Designing a minibinder against the UPF0102 protein HND50_14805

The target, from a Calditrichota bacterium and possibly one domain of the full protein: MGNKTANQVLGKKGEQLAKKYLEQAGHNIIAENYRSGRSELDIISQKDSTVVVSEVKSFYSKPLGAAEFRVNKRKQQQIIKGVYGFLSENPKYEGQDVRLDVIVVDFSSYPANITHHQSAFYDDGDY

The starting binder, 85 residues long: QHFSAERRRQILHLLLEGAGLDREKIRRLLEQGAAKGMSMAETVKAILNMVKEYARKNGEKFKFDEEEDFRILFAIIMELVYDDQ

Predicted structure:
């Protein structure tokens, strides 16, 4: 418990705040840090018969530029692969819409500012 | 590492027991910093300076490392003010 880096604490607190944000927004949390193969999904939730997979991005210094919510293509593909794994492993969600969100937790001010980017990316291939 | 855990304990002690900066005082300092347009990082650095000044005035022989101790203090403060729920 004593050998944590600031980055490890930042990530964990960001995920905790994102989870609380989603719960307050009416999401039911299905899983956190869900592993399927080599992919890891930060938060899986459900709202209005939609399965929502949220990637959480945290920082304490605002990056230059406007696109801190962007998820690079390699990471998008890993998340999408993980979603297919999740659905295969949890068939009760078969047939529901799936949405891929990004939640940005900005610790550069107090209290942290949370921005929820719904449908931040999608599977643009049939793989 | 082990020395990182010991260093964290030393910084935490200087913060809470030495400088007397408990969770509520730290929250107020963060709120005051935000009201002045300070980033969280800037306010945490100011808190580190308060801890260093306490240590100097009270003869503490702790050797501060600006970069390492900032990161340690930042993590401590994050855990203190965001550990609720």

The site has a helical part, including target Ala6, Val9, Leu10, Lys13 and Leu17, and a set of loops: the N-terminus, Tyr60 and Ser61, and Phe107 through Ala112. At the start, the binder's fourth helix lies against target Val9, Leu10, Lys13, Tyr60 and Phe107, with binder Tyr82 just beyond its end. The second helix meets target Tyr110, and binder Met40, on the third, pairs backbones with target Ser108.

All structures and binding effects here are computed; none are measured. Each design is made from, and compared with, the best one so far, called the parent. Changes are always in the binder.

Under Ser4 to Asn and Ala34 to Leu, predicted binding is far worse. The complex cannot be modelled with confidence, so there are no new contacts to read. In the parent, Ser4 has no consistent contact and Ala34, on the second helix, grazes target Tyr110. Leucine may be too bulky there, but the two changes cannot be separated.

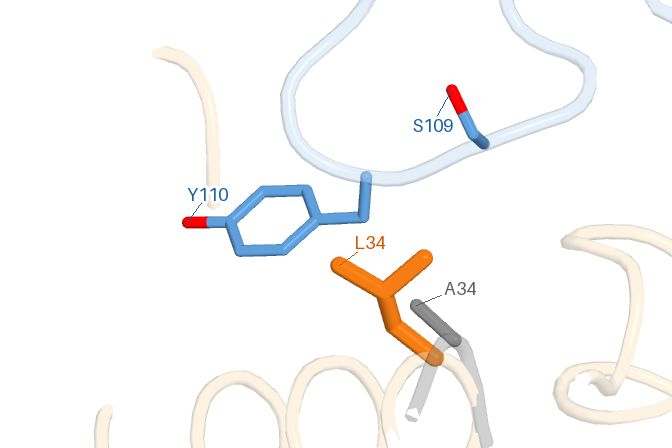
Ala34 to Leu beside target Ser109 and Tyr110, with the old side chain gray, the new one orange and target residues blue. The close-ups each come from a single predicted structure, whose polar contacts are dashed; the text counts only contacts that most of the models share.

Ala34 to Thr with Ala41 to Glu may render the binder more potent than the parent, by prediction. Thr34 packs against target Ser109 and hydrogen-bonds to the backbone of Tyr110, as suits a small side chain with a hydroxyl. On the third helix, Glu41 reaches target Tyr60, where alanine had no lasting contact. Either could supply the gain, and this design becomes the parent.

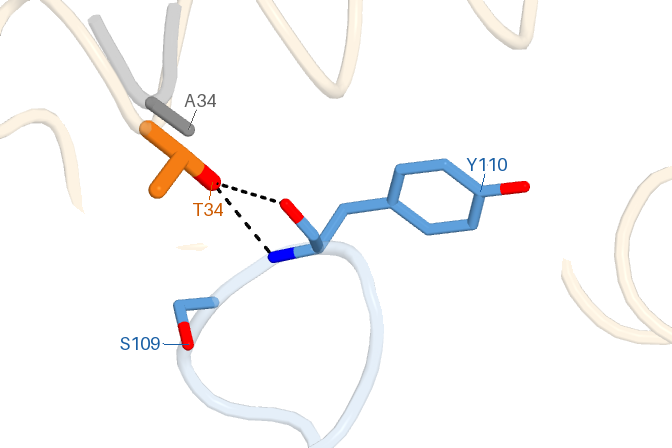
Ala34 to Thr, with target Ser109 and Tyr110.

The variant with Thr34 to Trp and Asp84 to Trp is predicted to underperform the parent by a wide margin. Trp34 still rests on target Ser109 but gives up the backbone hydrogen bond to Tyr110. Near the binder's C-terminus, Trp84 forfeits a salt bridge with target Lys20 and finds no replacement. The added bulk apparently does not pay for the lost polar contacts.

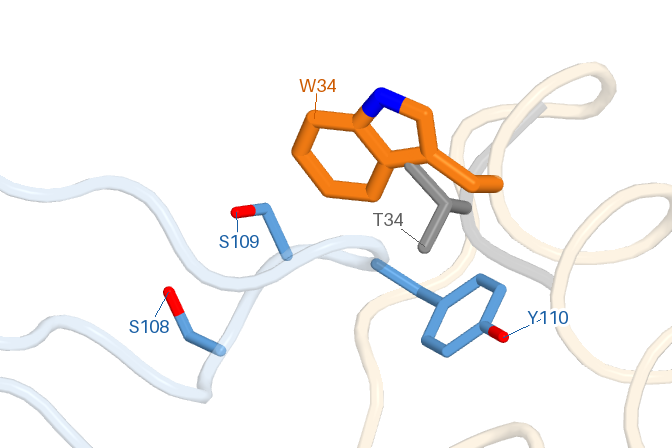
Thr34 to Trp, with target Ser108, Ser109 and Tyr110.

With Gln1 to Tyr and Tyr82 to Asp, modelled engagement of the target wanes sharply. Position 1 makes no steady contact either way. Tyr82, however, packs against target Lys13, Leu17, Phe107 and Tyr110 and hydrogen-bonds to the backbone of Ala112, whereas aspartate only brushes Lys13. A short, charged group probably cannot fill this largely nonpolar pocket.

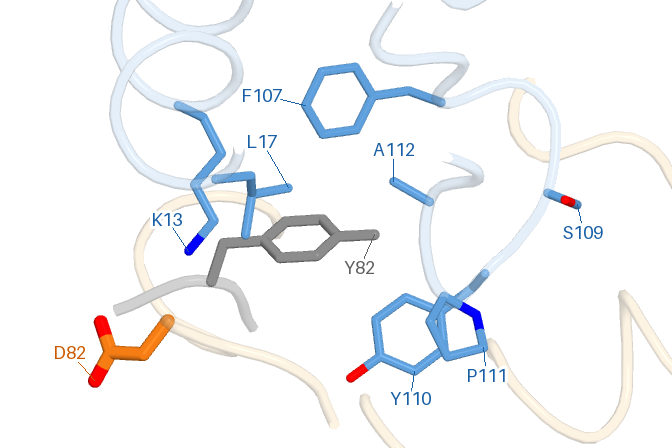
Tyr82 to Asp, with target Lys13, Leu17, Phe107, Tyr110 and Ala112 among the residues drawn.

Under Glu41 to Ala and Phe74 to Lys, computed binding is much worse. Ala41 no longer reaches target Tyr60. On the fourth helix, Phe74 covers target Ala6, Leu10 and Tyr60, while lysine keeps only Tyr60. Both changes remove packing, and a charge may be unwelcome on this hydrophobic patch.

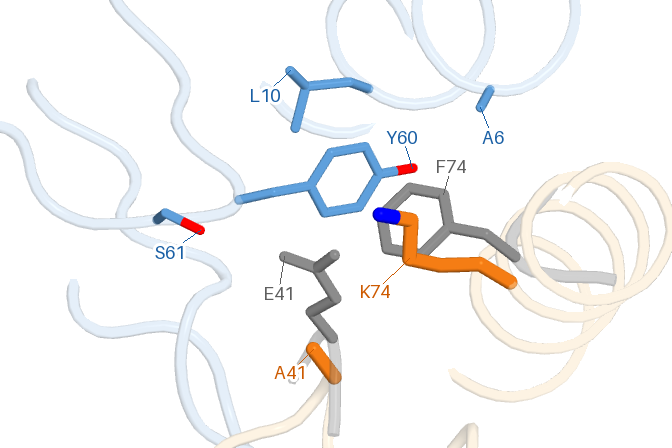
Phe74 to Lys and Glu41 to Ala, with target Ala6, Leu10, Tyr60 and Ser61.

Arg27 to Lys with Met78 to Leu is expected to make the binder more potent. Met78, on the fourth helix, only skims target Val9, Lys13 and Phe107; leucine settles against Val9, Leu10 and Phe107. Lys27 loses arginine's hydrogen bond and most of its packing with target Tyr110, while Glu41 gains a hydrogen bond to target Ser61. The branched leucine's closer fit is a plausible cause, and both changes pass into the new parent.

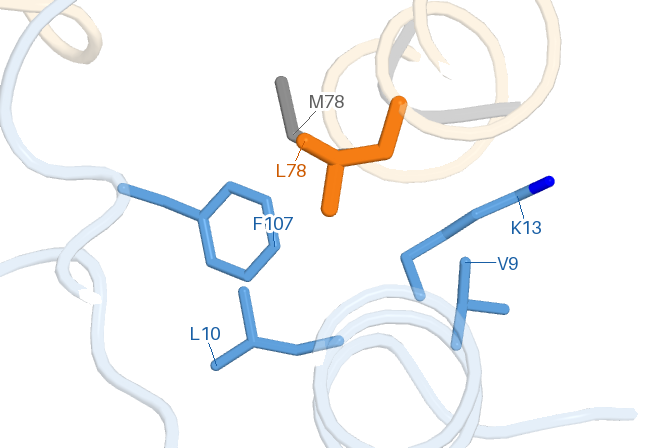
Met78 to Leu, with target Val9, Leu10, Lys13 and Phe107.

Predicted binding of the variant with Arg8 to Ala and Arg71 to Asp roughly parallels the parent's. Position 8, on the first helix, has no consistent contact in either form. Asp71, on the fourth, packs against target Ala6, which arginine only grazes. Neither positive charge seems necessary, but the parent stays as it is.

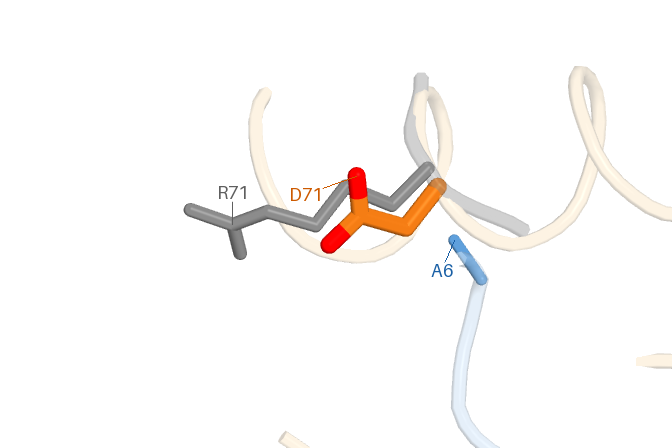
Arg71 to Asp, with target Ala6.

With Phe3 to Trp, Ala5 to Phe, Glu31 to Val and Ala75 to Tyr, predicted engagement wanes. In the parent, the first helix holds the target's N-terminus: Phe3 packs on target Lys4 and Thr5 and pairs backbones with Lys4, and Ala5's backbone bonds to target Asn3. These give way to a glancing touch between Phe5 and Lys4, which may explain the decline. Val31 and Tyr75 keep their partners, target Tyr110 and Val9.

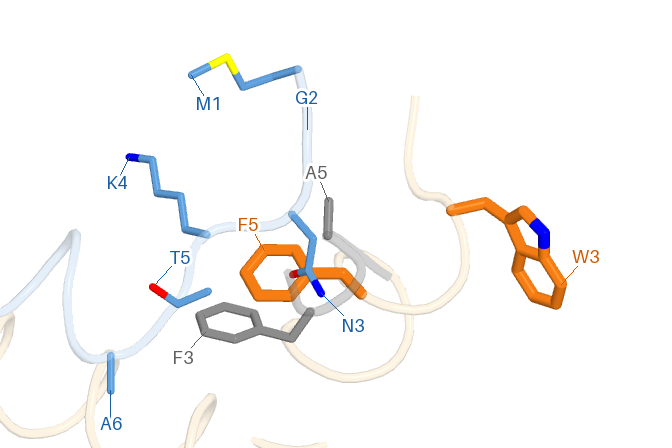
Ala5 to Phe and Phe3 to Trp, with target Met1 through Ala6.

Under Arg8 to Lys and Glu41 to Asp, modelled binding is worse. Lys8, like arginine, has no steady contact. Asp41 still packs on target Tyr60 but loses the hydrogen bond to Ser61. The charge is unchanged and the side chain one carbon shorter, so reach is the likely issue.

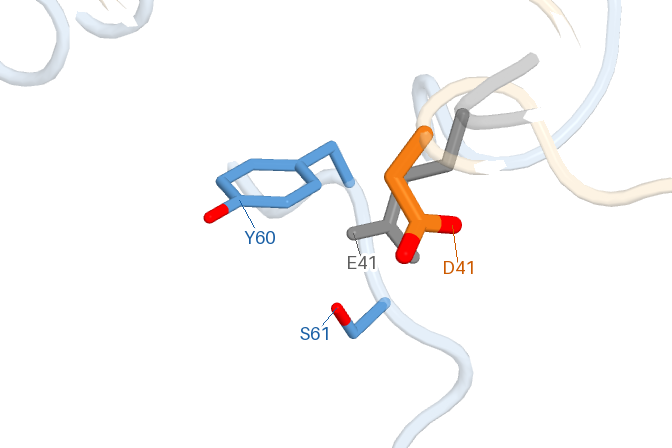
Glu41 to Asp, with target Tyr60 and Ser61.

Together, Phe70 to Met, Arg71 to Lys, Phe74 to Leu and Tyr82 to Arg are predicted to render the binder far less potent. No reliable arrangement of the complex emerges. The parent's Phe70 and Arg71 touch the target lightly and Phe74 packs on target Tyr60, but Tyr82 has the most to lose. It is the natural suspect, though the design cannot establish that.

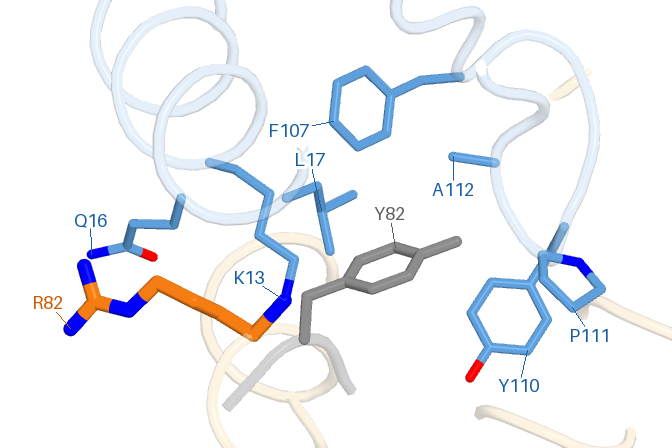
Tyr82 to Arg, with target Lys13, Gln16, Leu17, Phe107 and Tyr110 through Ala112.

The variant with Phe70 to Tyr and Tyr82 to Leu greatly underperforms the parent in computed binding. Position 70 grazes target Tyr60 as before. Leu82 keeps only target Phe107, losing the packing on Leu17 and Tyr110 and the hydrogen bonds to Lys13 and Ala112. Binder Glu41 also lets go of target Tyr60 and Ser61. Hydrophobicity alone seems insufficient at position 82.

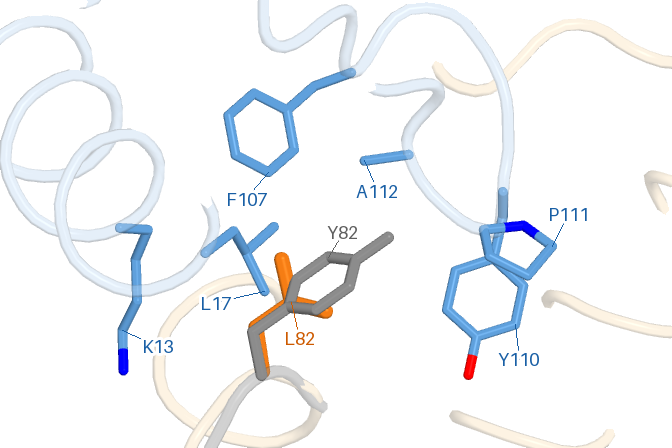
Tyr82 to Leu, with target Lys13, Leu17, Phe107 and Tyr110 through Ala112.

With Ser39 to Pro and Tyr82 to Asn, expected engagement falls steeply. Position 39, in the loop before the third helix, brushes target Ser108 either way. Asparagine can form hydrogen bonds, but here it makes none of tyrosine's and only skims target Lys13, Leu17 and Phe107, probably because it is too short. A new salt bridge from binder Asp83 to target Lys13 does not make up the difference.

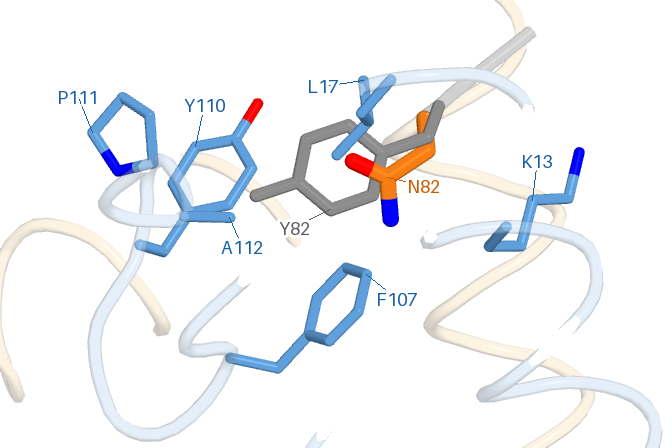
Tyr82 to Asn, with target Lys13, Leu17, Phe107 and Tyr110 through Ala112.

Under Arg8 to Tyr, Phe74 to Tyr, Ala75 to Gly and Glu79 to His, predicted binding is far worse. Tyr8 gains packing on target Thr5, and Tyr74 adds a hydrogen bond to the backbone of target Phe107. But Gly75 and His79 both give up packing on target Val9, and binder Glu41 slips off target Tyr60. Glycine also tends to destabilize helices, so a loosened fourth helix may outweigh the new contacts.

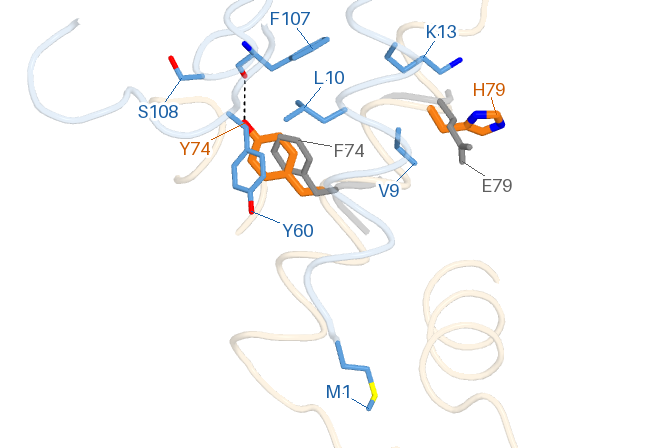
Phe74 to Tyr and Glu79 to His, with target Val9, Leu10, Lys13, Tyr60 and Phe107 among the residues drawn.

Ser4 to Gly with Leu78 to Glu may leave the binder much less potent, and the prediction settles on no trustworthy complex. Ser4 only grazes target Asn3 in the parent, whereas Leu78 sits among target Val9, Leu10 and Phe107. Burying a carboxylate there would be costly, although glycine in the first helix may contribute.

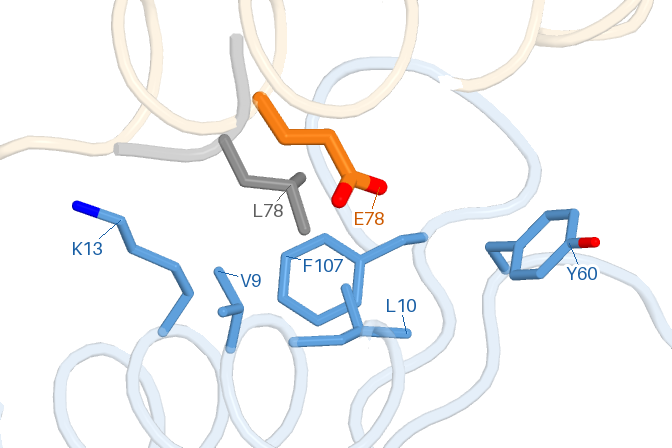
Leu78 to Glu, with target Val9, Leu10, Lys13, Tyr60 and Phe107.

The variant with Glu31 to Lys and Glu79 to Thr underperforms the parent in modelled binding. Position 31 packs on target Tyr110 with either charge. Glu79 lies against target Val9 and Lys13, while threonine just brushes them and Met1. Losing a long, acidic side chain beside a lysine is the likelier cause.

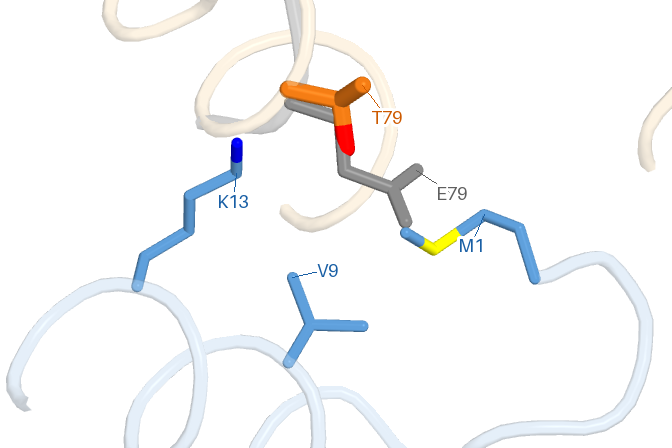
Glu79 to Thr, with target Met1, Val9 and Lys13.

With Phe3 to Trp and Arg8 to Ala, predicted engagement persists about unchanged. Trp3 keeps phenylalanine's contacts with target Lys4 and Thr5 and extends to Ala6, while Ala8 picks up target Met1. These additions bring no clear benefit, and the parent is kept. Tryptophan is tolerated here, suggesting that its earlier loss of contact depended on the accompanying changes.

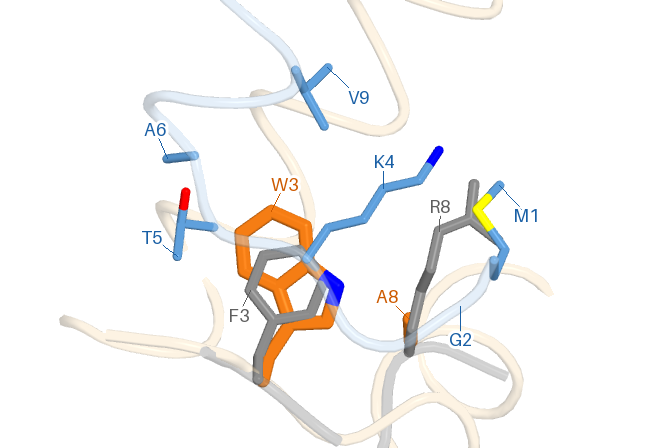
Phe3 to Trp and Arg8 to Ala, with target Met1, Gly2, Lys4, Thr5, Ala6 and Val9.

Under Gln1 to His, Glu31 to Arg, Arg71 to Asp and Phe74 to Met, computed binding is better. Position 1 remains marginal, and Arg31 packs on target Tyr110 as glutamate did. Asp71 packs against target Ala6 and hydrogen-bonds to its backbone, while the flexible Met74 spans Ala6 and Tyr60, where the parent's phenylalanine holds only Tyr60. Asp71 brought no gain when paired with Ala8, so it may need these partners, and no single change can take the credit. This design becomes the parent.

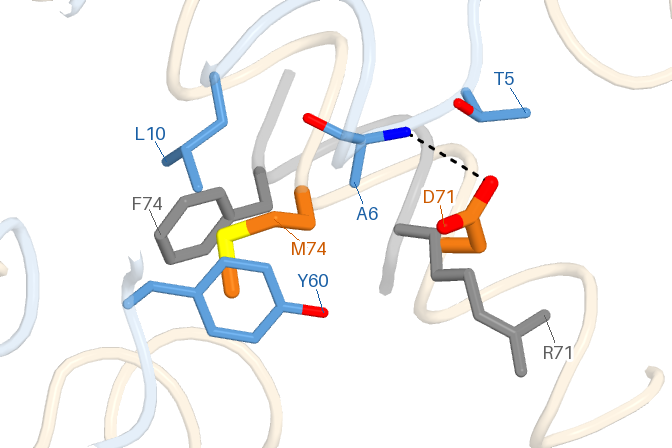
Phe74 to Met and Arg71 to Asp, with target Thr5, Ala6, Leu10 and Tyr60.

Ala5 to Leu, Lys27 to Trp, Met74 to Trp and Tyr82 to Ile are together expected to render the binder far less potent. Trp27 adds a hydrogen bond to target Tyr110, and Trp74 trades target Ala6 for Leu10 and Phe107. However, Leu5 loses the backbone bond to target Asn3, and Ile82 only brushes target Lys13 and Tyr110. Binder Glu41 and Asp71 lose their hydrogen bonds too. The vacated tyrosine pocket is again a likely cause.

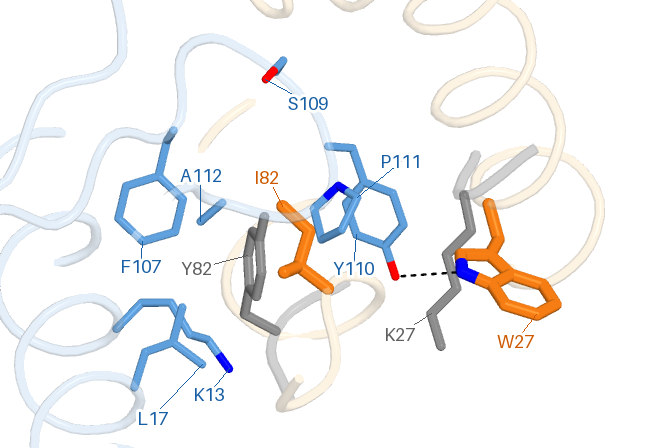
Tyr82 to Ile and Lys27 to Trp, with target Lys13, Leu17, Phe107 and Ser109 through Ala112.

The variant with Leu30 to Arg, Met40 to Trp, Glu41 to Leu and Phe70 to Met is predicted to underperform the parent badly. Arg30 exchanges packing on target Tyr110 for a bond to the backbone of Ser108. Trp40 loses methionine's backbone pairing with target Ser108 and its packing there and on Tyr60. Leu41 and Met70 have no steady contact, and Thr34 releases target Ser109 and Tyr110. The grip on both loops appears to loosen at once.

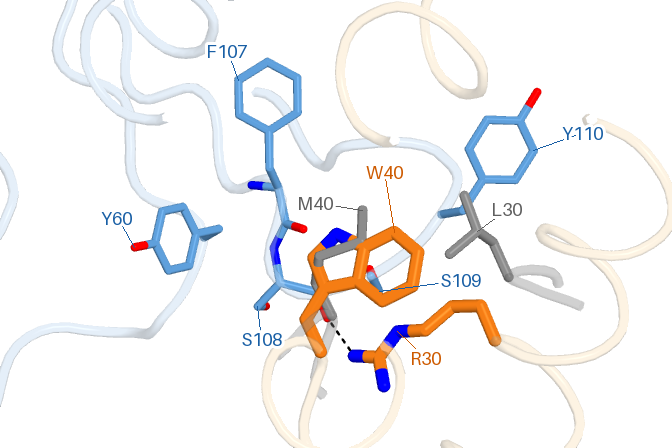
Met40 to Trp and Leu30 to Arg, with target Tyr60 and Phe107 through Tyr110.

The best design overall carries His1, Lys27, Arg31, Thr34, Glu41, Asp71, Met74 and Leu78. Its interface is modelled with confidence, and its predicted binding is far better than that of the starting binder.

Its sequence: HHFSAERRRQILHLLLEGAGLDREKIKRLLRQGTAKGMSMEETVKAILNMVKEYARKNGEKFKFDEEEDFDILMAIILELVYDDQ

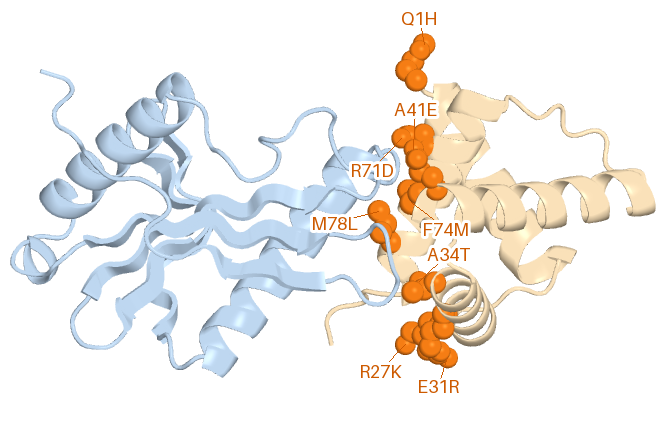
The final complex, with the target pale blue, the binder pale orange and side chains that differ from the start as orange spheres.

What does this target want? The predictions most consistently favor tyrosine at binder position 82, its ring among target Lys13, Leu17, Phe107 and Tyr110, within hydrogen-bonding reach of the Ala112 backbone. Every design replacing it, whether with an acidic, basic, polar or aliphatic residue, fares far worse, though each carries other changes. Along the fourth helix, they favor medium-sized hydrophobic side chains: Leu78 against target Val9, Leu10 and Phe107, and Met74 between Ala6 and Tyr60. Acidic residues flank these, with Asp71 at target Ala6 and Glu79 forming a salt bridge to target Lys13.

At the target's loops, the predictions favor a small hydrogen-bonding threonine at binder position 34, Met40 paired with target Ser108, and a glutamate at 41 long enough to reach target Ser61. Binder Lys27, Leu30, Arg31 and Val81 surround target Tyr110, while position 8 appears tolerant. With the caution that changes always came in groups, the predictions argue against charge at 74 or 78, bulk at 5, 34 or 40, shorter side chains at 41 or 79, and above all giving up Tyr82.